# Interface changes in an antibody Fv against L-rhamnose mutarotase

Target, L-rhamnose mutarotase from Pseudomonadota: MKTFVRILDLKDDDRLIEEYKRHHKAVWPQVIQSLRKTGVIDMNIYAFGNRLVMLLATEDEYQPEDAFQQYLSFDPACVEWEEKMGQYQQPVPGAPPGAKWVSMECCFSLSDYQ

Starting Fv: VH: QVQLVQSGAEVKKPGSSVKVSCKASGGSGLGGLKIISWVRQAPGQGLEWMGGILPVLDVKNYAQKFQGRVTITADESTSTAYMELSSLRSEDTAVYYCARHELGKWMDVWGQGTTVTVSS VL: DIQMTQSPSSVSTSVGDRVTITCRASQDILIFLAWYQQKPGKAPKLLIYDASTLQSGVPSRFSGSGSGTDFTLTISTLQPEDFATYYCQQKYDLPPTFGGGTKVDIK

The predicted pose of the binder on its target:
Amino acid sequence: MKTFVRILDLKDDDRLIEEYKRHHKAVWPQVIQSLRKTGVIDMNIYAFGNRLVMLLATEDEYQPEDAFQQYLSFDPACVEWEEKMGQYQQPVPGAPPGAKWVSMECCFSLSDYQ
Amino acid sequence: QVQLVQSGAEVKKPGSSVKVSCKASGGSGLGGLKIISWVRQAPGQGLEWMGGILPVLDVKNYAQKFQGRVTITADESTSTAYMELSSLRSEDTAVYYCARHELGKWMDVWGQGTTVTVSS
Amino acid sequence: DIQMTQSPSSVSTSVGDRVTITCRASQDILIFLAWYQQKPGKAPKLLIYDASTLQSGVPSRFSGSGSGTDFTLTISTLQPEDFATYYCQQKYDLPPTFGGGTKVDIK
Repeated sequence: MKTFVRILDLKDDDRLIEEYKRHHKAVWPQVIQSLRKTGVIDMNIYAFGNRLVMLLATEDEYQPEDAFQQYLSFDPACVEWEEKMGQYQQPVPGAPPGAKWVSMECCFSLSDYQ
Repeated sequence: QVQLVQSGAEVKKPGSSVKVSCKASGGSGLGGLKIISWVRQAPGQGLEWMGGILPVLDVKNYAQKFQGRVTITADESTSTAYMELSSLRSEDTAVYYCARHELGKWMDVWGQGTTVTVSS
Repeated sequence: DIQMTQSPSSVSTSVGDRVTITCRASQDILIFLAWYQQKPGKAPKLLIYDASTLQSGVPSRFSGSGSGTDFTLTISTLQPEDFATYYCQQKYDLPPTFGGGTKVDIK
């Protein structure tokens, strides 16, 4: 099992933030099914203001470089979903050009210590 | 810096089909997560979205009004998208545009338009 | 489908005038509205997106405002090159739909 932590911002507007959260209370079944097909075991998205943090747990064979395109290819509803969600989103400061979710570096792990 | 260049004007009879091409030049062509949409404009009328394609994944979506009559395809190797409209009627007389947008963004690059005239 | 209603359908005006165009959505679309300019025989050109954000290369005399159902495009000091037809478009839901257009003509 692999784990990832990723960040993304929403556009800094309270109405957009609340509507984005509302959409994630009832995600389309085709999106859920397609995410699982990429090897996602679990995914939790947390919000503070307009900042999102994703905790992602995956199977060992999950391919982070390919997963987003694979997800989009499994059902046309996924492209429609991402077209819709993309309107709420903006890159975090310092994100590479064209990036959506940016992976975070683990800079401290308590388990490295006795 | 990306340009979309469309095929030339067409005159068609009712009941026939038309296939309009849209070639991307400059930039990365049709690569990446770019969507090509087709939008038409009848004489003196507004703009109407017909459908779109995400070429690298061959994922398509059609407006319900055109479902069954429109076929949108793409050839990434030639950086060209196509729209074919069948069973033409006089009401299909319009200028047909292709337009590009990044996934989740707005149509920021447009082709020059292709005039299709359907007359008996 | 979300219906987009523009008004006025046309306006006769002079260089230097302030022009205001409105667009109304049949339901709440938050800020997911764009404005396009189209000159005769030419393709539409994106001016403003997300209701109020100016596209790169568009003069600052163009501005957009509004949210929800009511949106406005303003040209503060009309220039000769601004005589065109203007369209709004929503992208809140599929299908993306356009307003009927507003033609800005020389008086």

The site is mostly helical. The heavy chain covers hydrophobic F68, L72 and V79 and acidic E83, while the light chain covers L16, Q87, Y88 and nearby charged residues. Binder residues carry H: (heavy) or L: (light), target residues have no prefix, and numbering is sequential along each chain. All structures and outcomes are computed, and none is confirmed by experiment.

## The heavy-chain loops around E83

The first mutant changes L to F at position H:57 and G to P at H:104. The leucine rests against Q69 and L72, and the glycine backbone hydrogen-bonds to E83. The model finds binding far less likely and gives no reliable structure. Proline lacks an amide hydrogen and may break the backbone bond, though the phenylalanine could also be responsible.

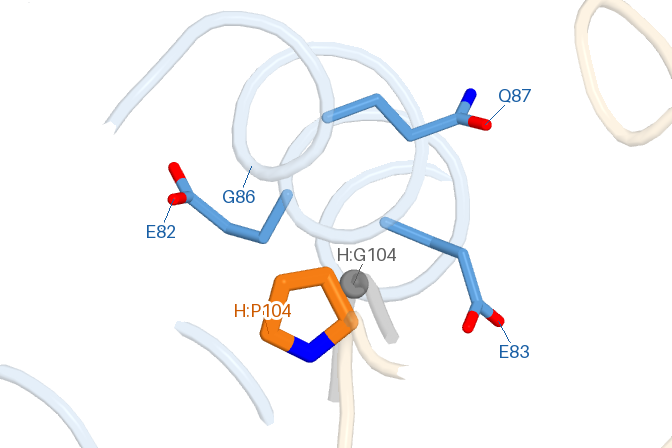
G to P at H:104 near E82, E83 and G86, with the old side chain gray, the new one orange and target residues blue. These views use one predicted model apiece and draw its polar contacts as dashes; only those that persist from model to model count as bonds in the text.

Again from the start, H to K at position H:101 accompanies G to S at H:104; both original residues hydrogen-bond to E83. Predicted binding is about as likely as before, so neither change is kept. H:K101 forms a salt bridge with E83, and H:S104 adds contacts with E82 and G86. However, L:K91 loses its own bridge to E83, which may cancel the gains.

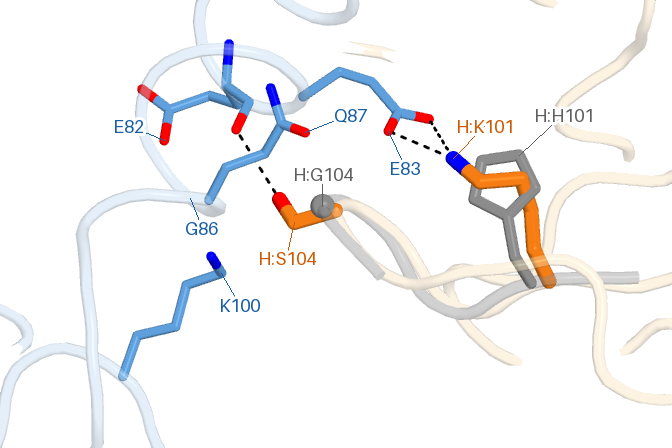
G to S at H:104 and H to K at H:101, with E82, E83 and G86.

G to E at position H:104 is paired with F to Y at L:32, altering the glycine bonded to E83 and the ring lying against L16, Q87 and Y88. By the model, this mutant is much less likely to bind. The tyrosine adds hydrogen bonds to the target backbone and the glutamate bridges to K100, but the new carboxylate also sits near E82, where repulsion may outweigh both.

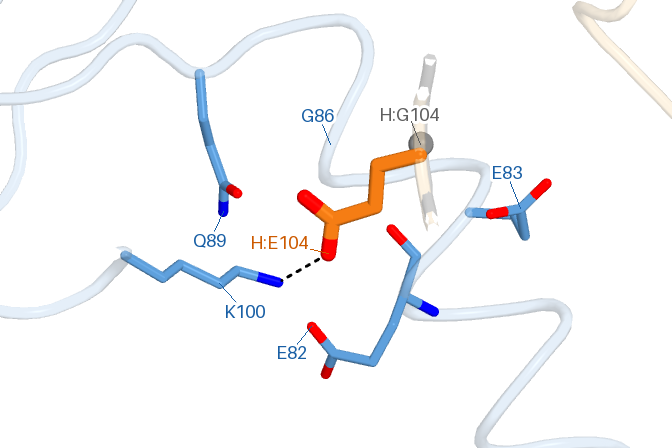
G to E at H:104 among E82, E83, G86 and K100.

The next mutant combines H to N at position H:101, L to I at H:103, D to K at L:50 and L to G at L:94. Originally, H:H101 bonds to E83, H:L103 touches F68, E82 and E83, L:D50 pairs with K11, and L:L94 meets E80. Binding becomes far less likely in the model. The asparagine still bonds to E83, but the F68 contact, K11 bridge and E80 contact disappear, and any of these losses could matter.

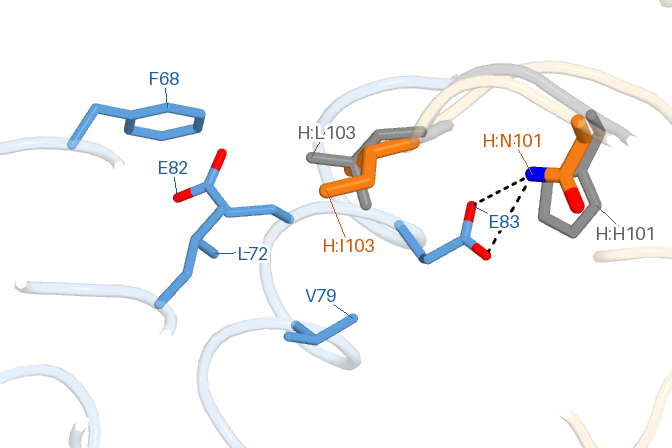
L to I at H:103 and H to N at H:101, with F68, E82 and E83.

Another set changes V to K at position H:59, N to R at H:61, L to Y at H:103 and D to A at L:50. The valine contacts P76 and V79, the asparagine grazes E80, the leucine spans F68, E82 and E83, and the aspartate pairs with K11. The mutant is predicted to be far less likely to bind. No dependable structure is available to explain why.

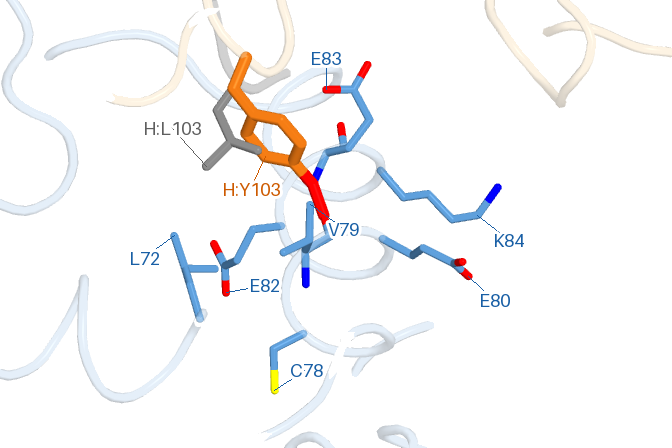
L to Y at H:103 near L72, V79, E82 and E83.

## The light-chain edge and the hydrophobic patch

K to T at position L:91 and Y to R at L:92 replace a lysine contacting E83 and Q87 and a tyrosine bonded to E19 and K84. The model rates this mutant less likely to bind than the start. The arginine bridges to E19 but approaches positive R22 and K84, while the threonine gives up the E83 bridge. Either could offset the new pairing.

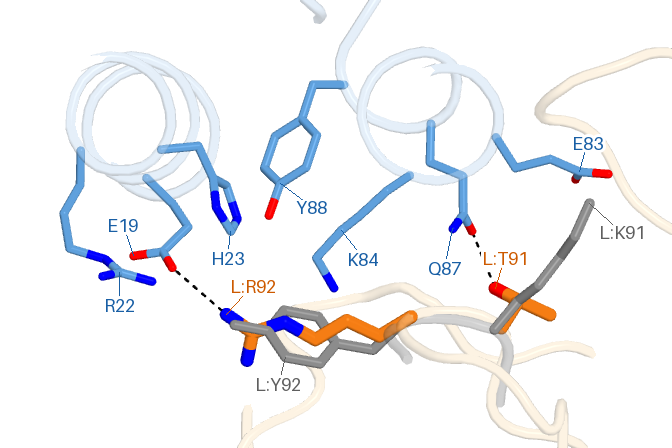
Y to R at L:92 and K to T at L:91, with E19, R22, E83 and K84.

L to H at position H:54 and I to K at L:31 replace side chains touching V79 and L16, respectively. The computed likelihood of binding falls. The lysine retains L16 and pairs with D13, but the histidine leaves V79, and neighboring leucines lose contacts with F68 and L72. Poorer hydrophobic coverage is a plausible cause.

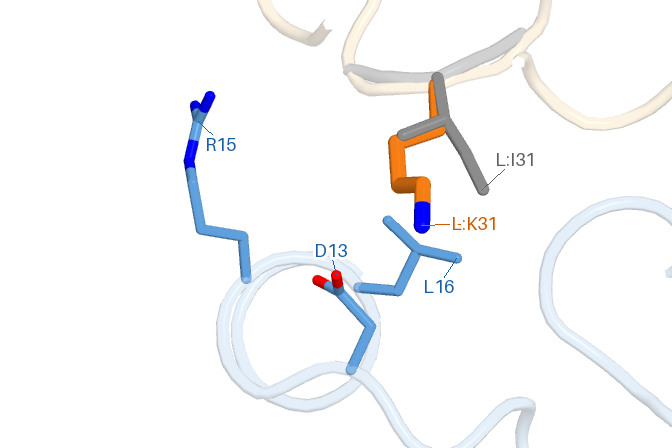
I to K at L:31 beside D13, R15 and L16.

L to E at position H:103 comes with I to L at L:31; the old residues touch F68, E82 and E83, and L16, respectively. Binding is much less likely by the model, and the start remains the working design. The structure is uncertain, but a carboxylate beside E82 and E83 would probably be repelled.

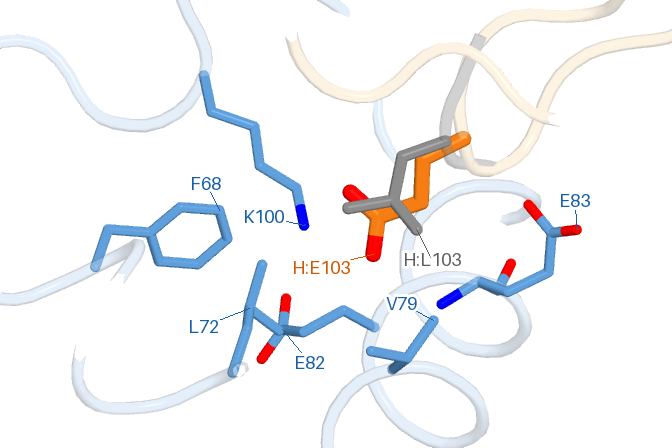
L to E at H:103 near F68, E82 and E83.

## CDR-H3 and its neighbors

This mutant changes L to F at position H:30, G to A at both H:31 and H:104, and L to T at L:94. The first two positions make no lasting contact, H:G104 bonds to E83, and L:L94 touches E80. The model finds it more likely to bind, and it becomes the working design. H:A104 keeps the backbone bond and nestles against E83 and G86, although H:H101 loses its hydrogen bond and L:T94 only skims E80. The added methyl at H:104 may fill a small space, but its effect is not isolated.

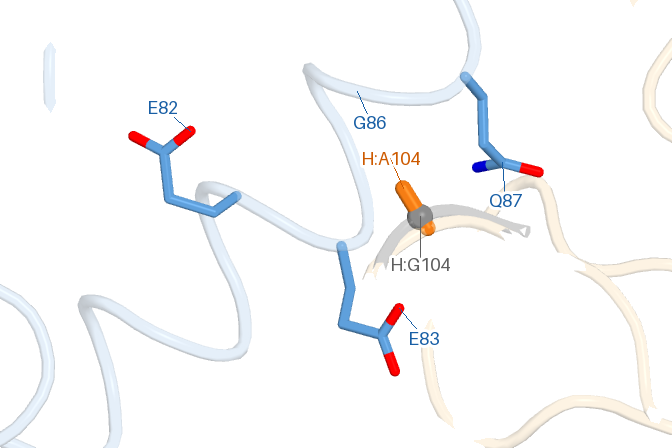
G to A at H:104 beside E83 and G86.

On this background come V to Y at position H:59, L to I at H:103, L to T at L:30 and D to E at L:50. Beforehand, H:V59 touches P76 and V79, H:L103 meets F68 and E83, L:L30 covers L16, E19 and Y88, and L:D50 pairs with K11. Predicted binding is far less likely. The tyrosine and glutamate preserve their positions' contacts, but the isoleucine misses F68 and the threonine reaches only L16, suggesting that lost packing is costly.

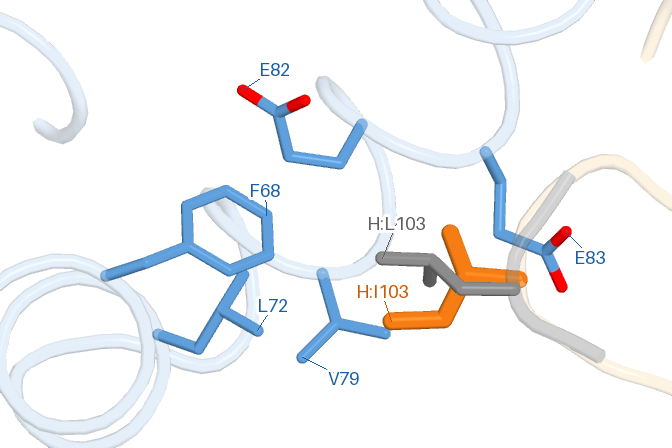
L to I at H:103 with F68, L72, E82 and E83.

L to F at position H:103 and F to W at L:32 enlarge the residue touching F68 and E83 and the ring against L16, Q87 and Y88. This pair is modelled as less likely to bind. Tryptophan keeps the same partners, but the phenylalanine trades F68 for L72 and E82, while H:L33 loses L72 and H:L54 loses V79. The extra bulk may displace these neighbors.

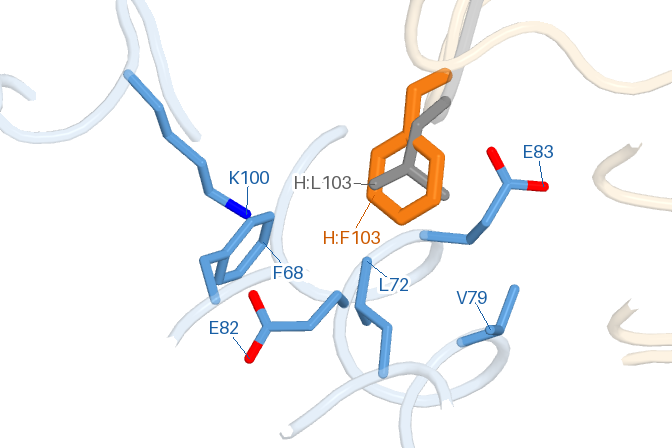
L to F at H:103 among F68, L72, V79 and E83.

## CDR-H2 and the light-chain loops

P to A at position H:55 and V to S at H:56 replace a proline without steady target contact and a valine that brushes Q69. Binding is more likely by the model, and both changes enter the working design. Neither new residue holds a contact, so the interface offers no direct explanation.

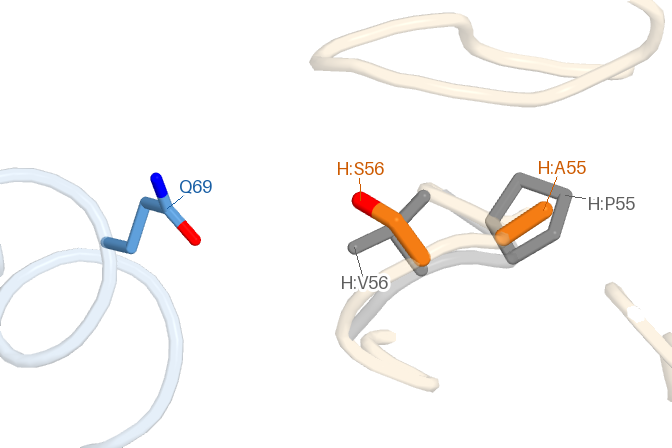
V to S at H:56 and P to A at H:55, with Q69.

K to A at position H:60, H to K at H:101 and T to K at L:94 follow. The first two old residues lightly touch P76 and E83, respectively, and the threonine now rests on E80. The model judges this mutant more likely to bind, and all three changes are kept. H:K101 bridges to E83 in place of L:K91, and L:K94 bridges to E80. Since H:K101 brings no net gain in its earlier pairing, the E80 bridge is an appealing but unproven explanation.

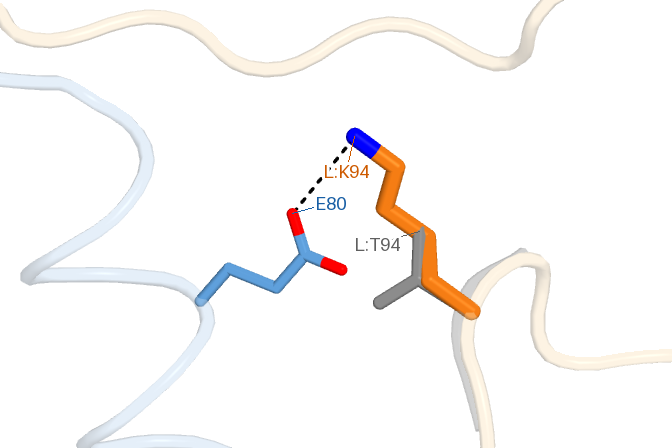
T to K at L:94 beside E80.

L to M at position H:33 is combined with D to L at L:28, L to A at L:30 and F to Y at L:32. H:L33 contacts F68 and L72, L:D28 pairs with R15, and L:L30 and L:F32 both cover L16 and Y88. The predicted likelihood of binding drops sharply. Methionine retains both contacts, but the R15 bridge vanishes, alanine scarcely reaches the target and tyrosine leaves L16. Uncovering this patch probably contributes.

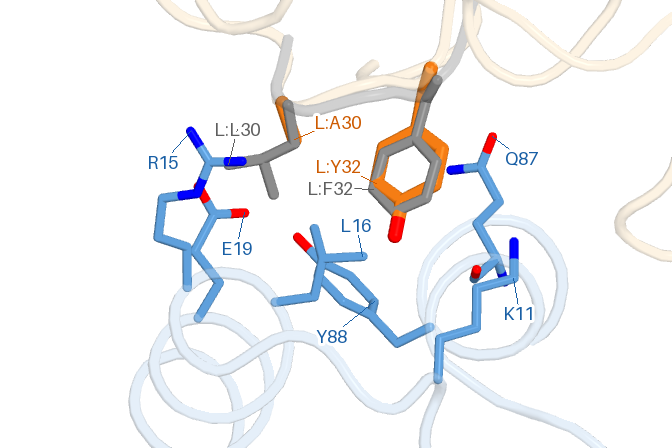
F to Y at L:32 and L to A at L:30, with L16, E19, Q87 and Y88.

## The whole interface

The best design is the last working design: VH: QVQLVQSGAEVKKPGSSVKVSCKASGGSGFAGLKIISWVRQAPGQGLEWMGGILASLDVANYAQKFQGRVTITADESTSTAYMELSSLRSEDTAVYYCARKELAKWMDVWGQGTTVTVSS VL: DIQMTQSPSSVSTSVGDRVTITCRASQDILIFLAWYQQKPGKAPKLLIYDASTLQSGVPSRFSGSGSGTDFTLTISTLQPEDFATYYCQQKYDKPPTFGGGTKVDIK

It carries H:F30, H:A31, H:A55, H:S56, H:A60, H:K101, H:A104 and L:K94. The model places it confidently and finds it far more likely to bind than the start.

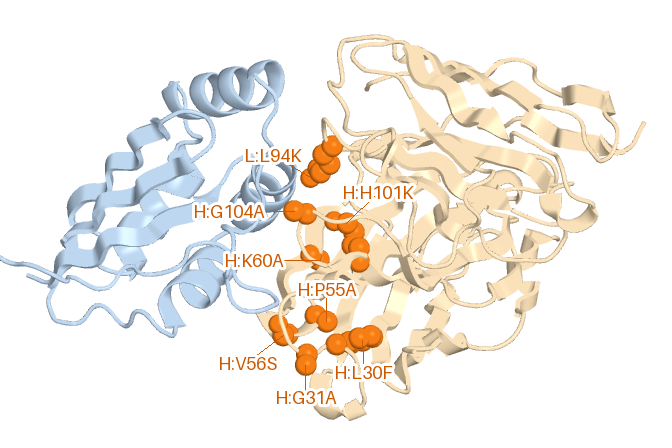
The final complex, with the target pale blue, the binder pale orange and side chains that differ from the start as orange spheres.

Because every mutant combines changes, preferences at single positions remain inferences. The predictions favor aliphatic side chains at H:33, H:54, H:57, H:59 and especially leucine at H:103 over F68, L72 and V79, with L:L30 and L:F32 covering L16 and Y88. They favor a small alanine at H:104, lysines facing E80 and E83, and aspartates at L:28, L:50 and L:93 facing R15, K11 and K84. They disfavor proline at H:104, acids near E82, arginine near R22 and K84, smaller residues at L:30, larger rings at L:32, and new salt bridges gained at the expense of hydrophobic packing.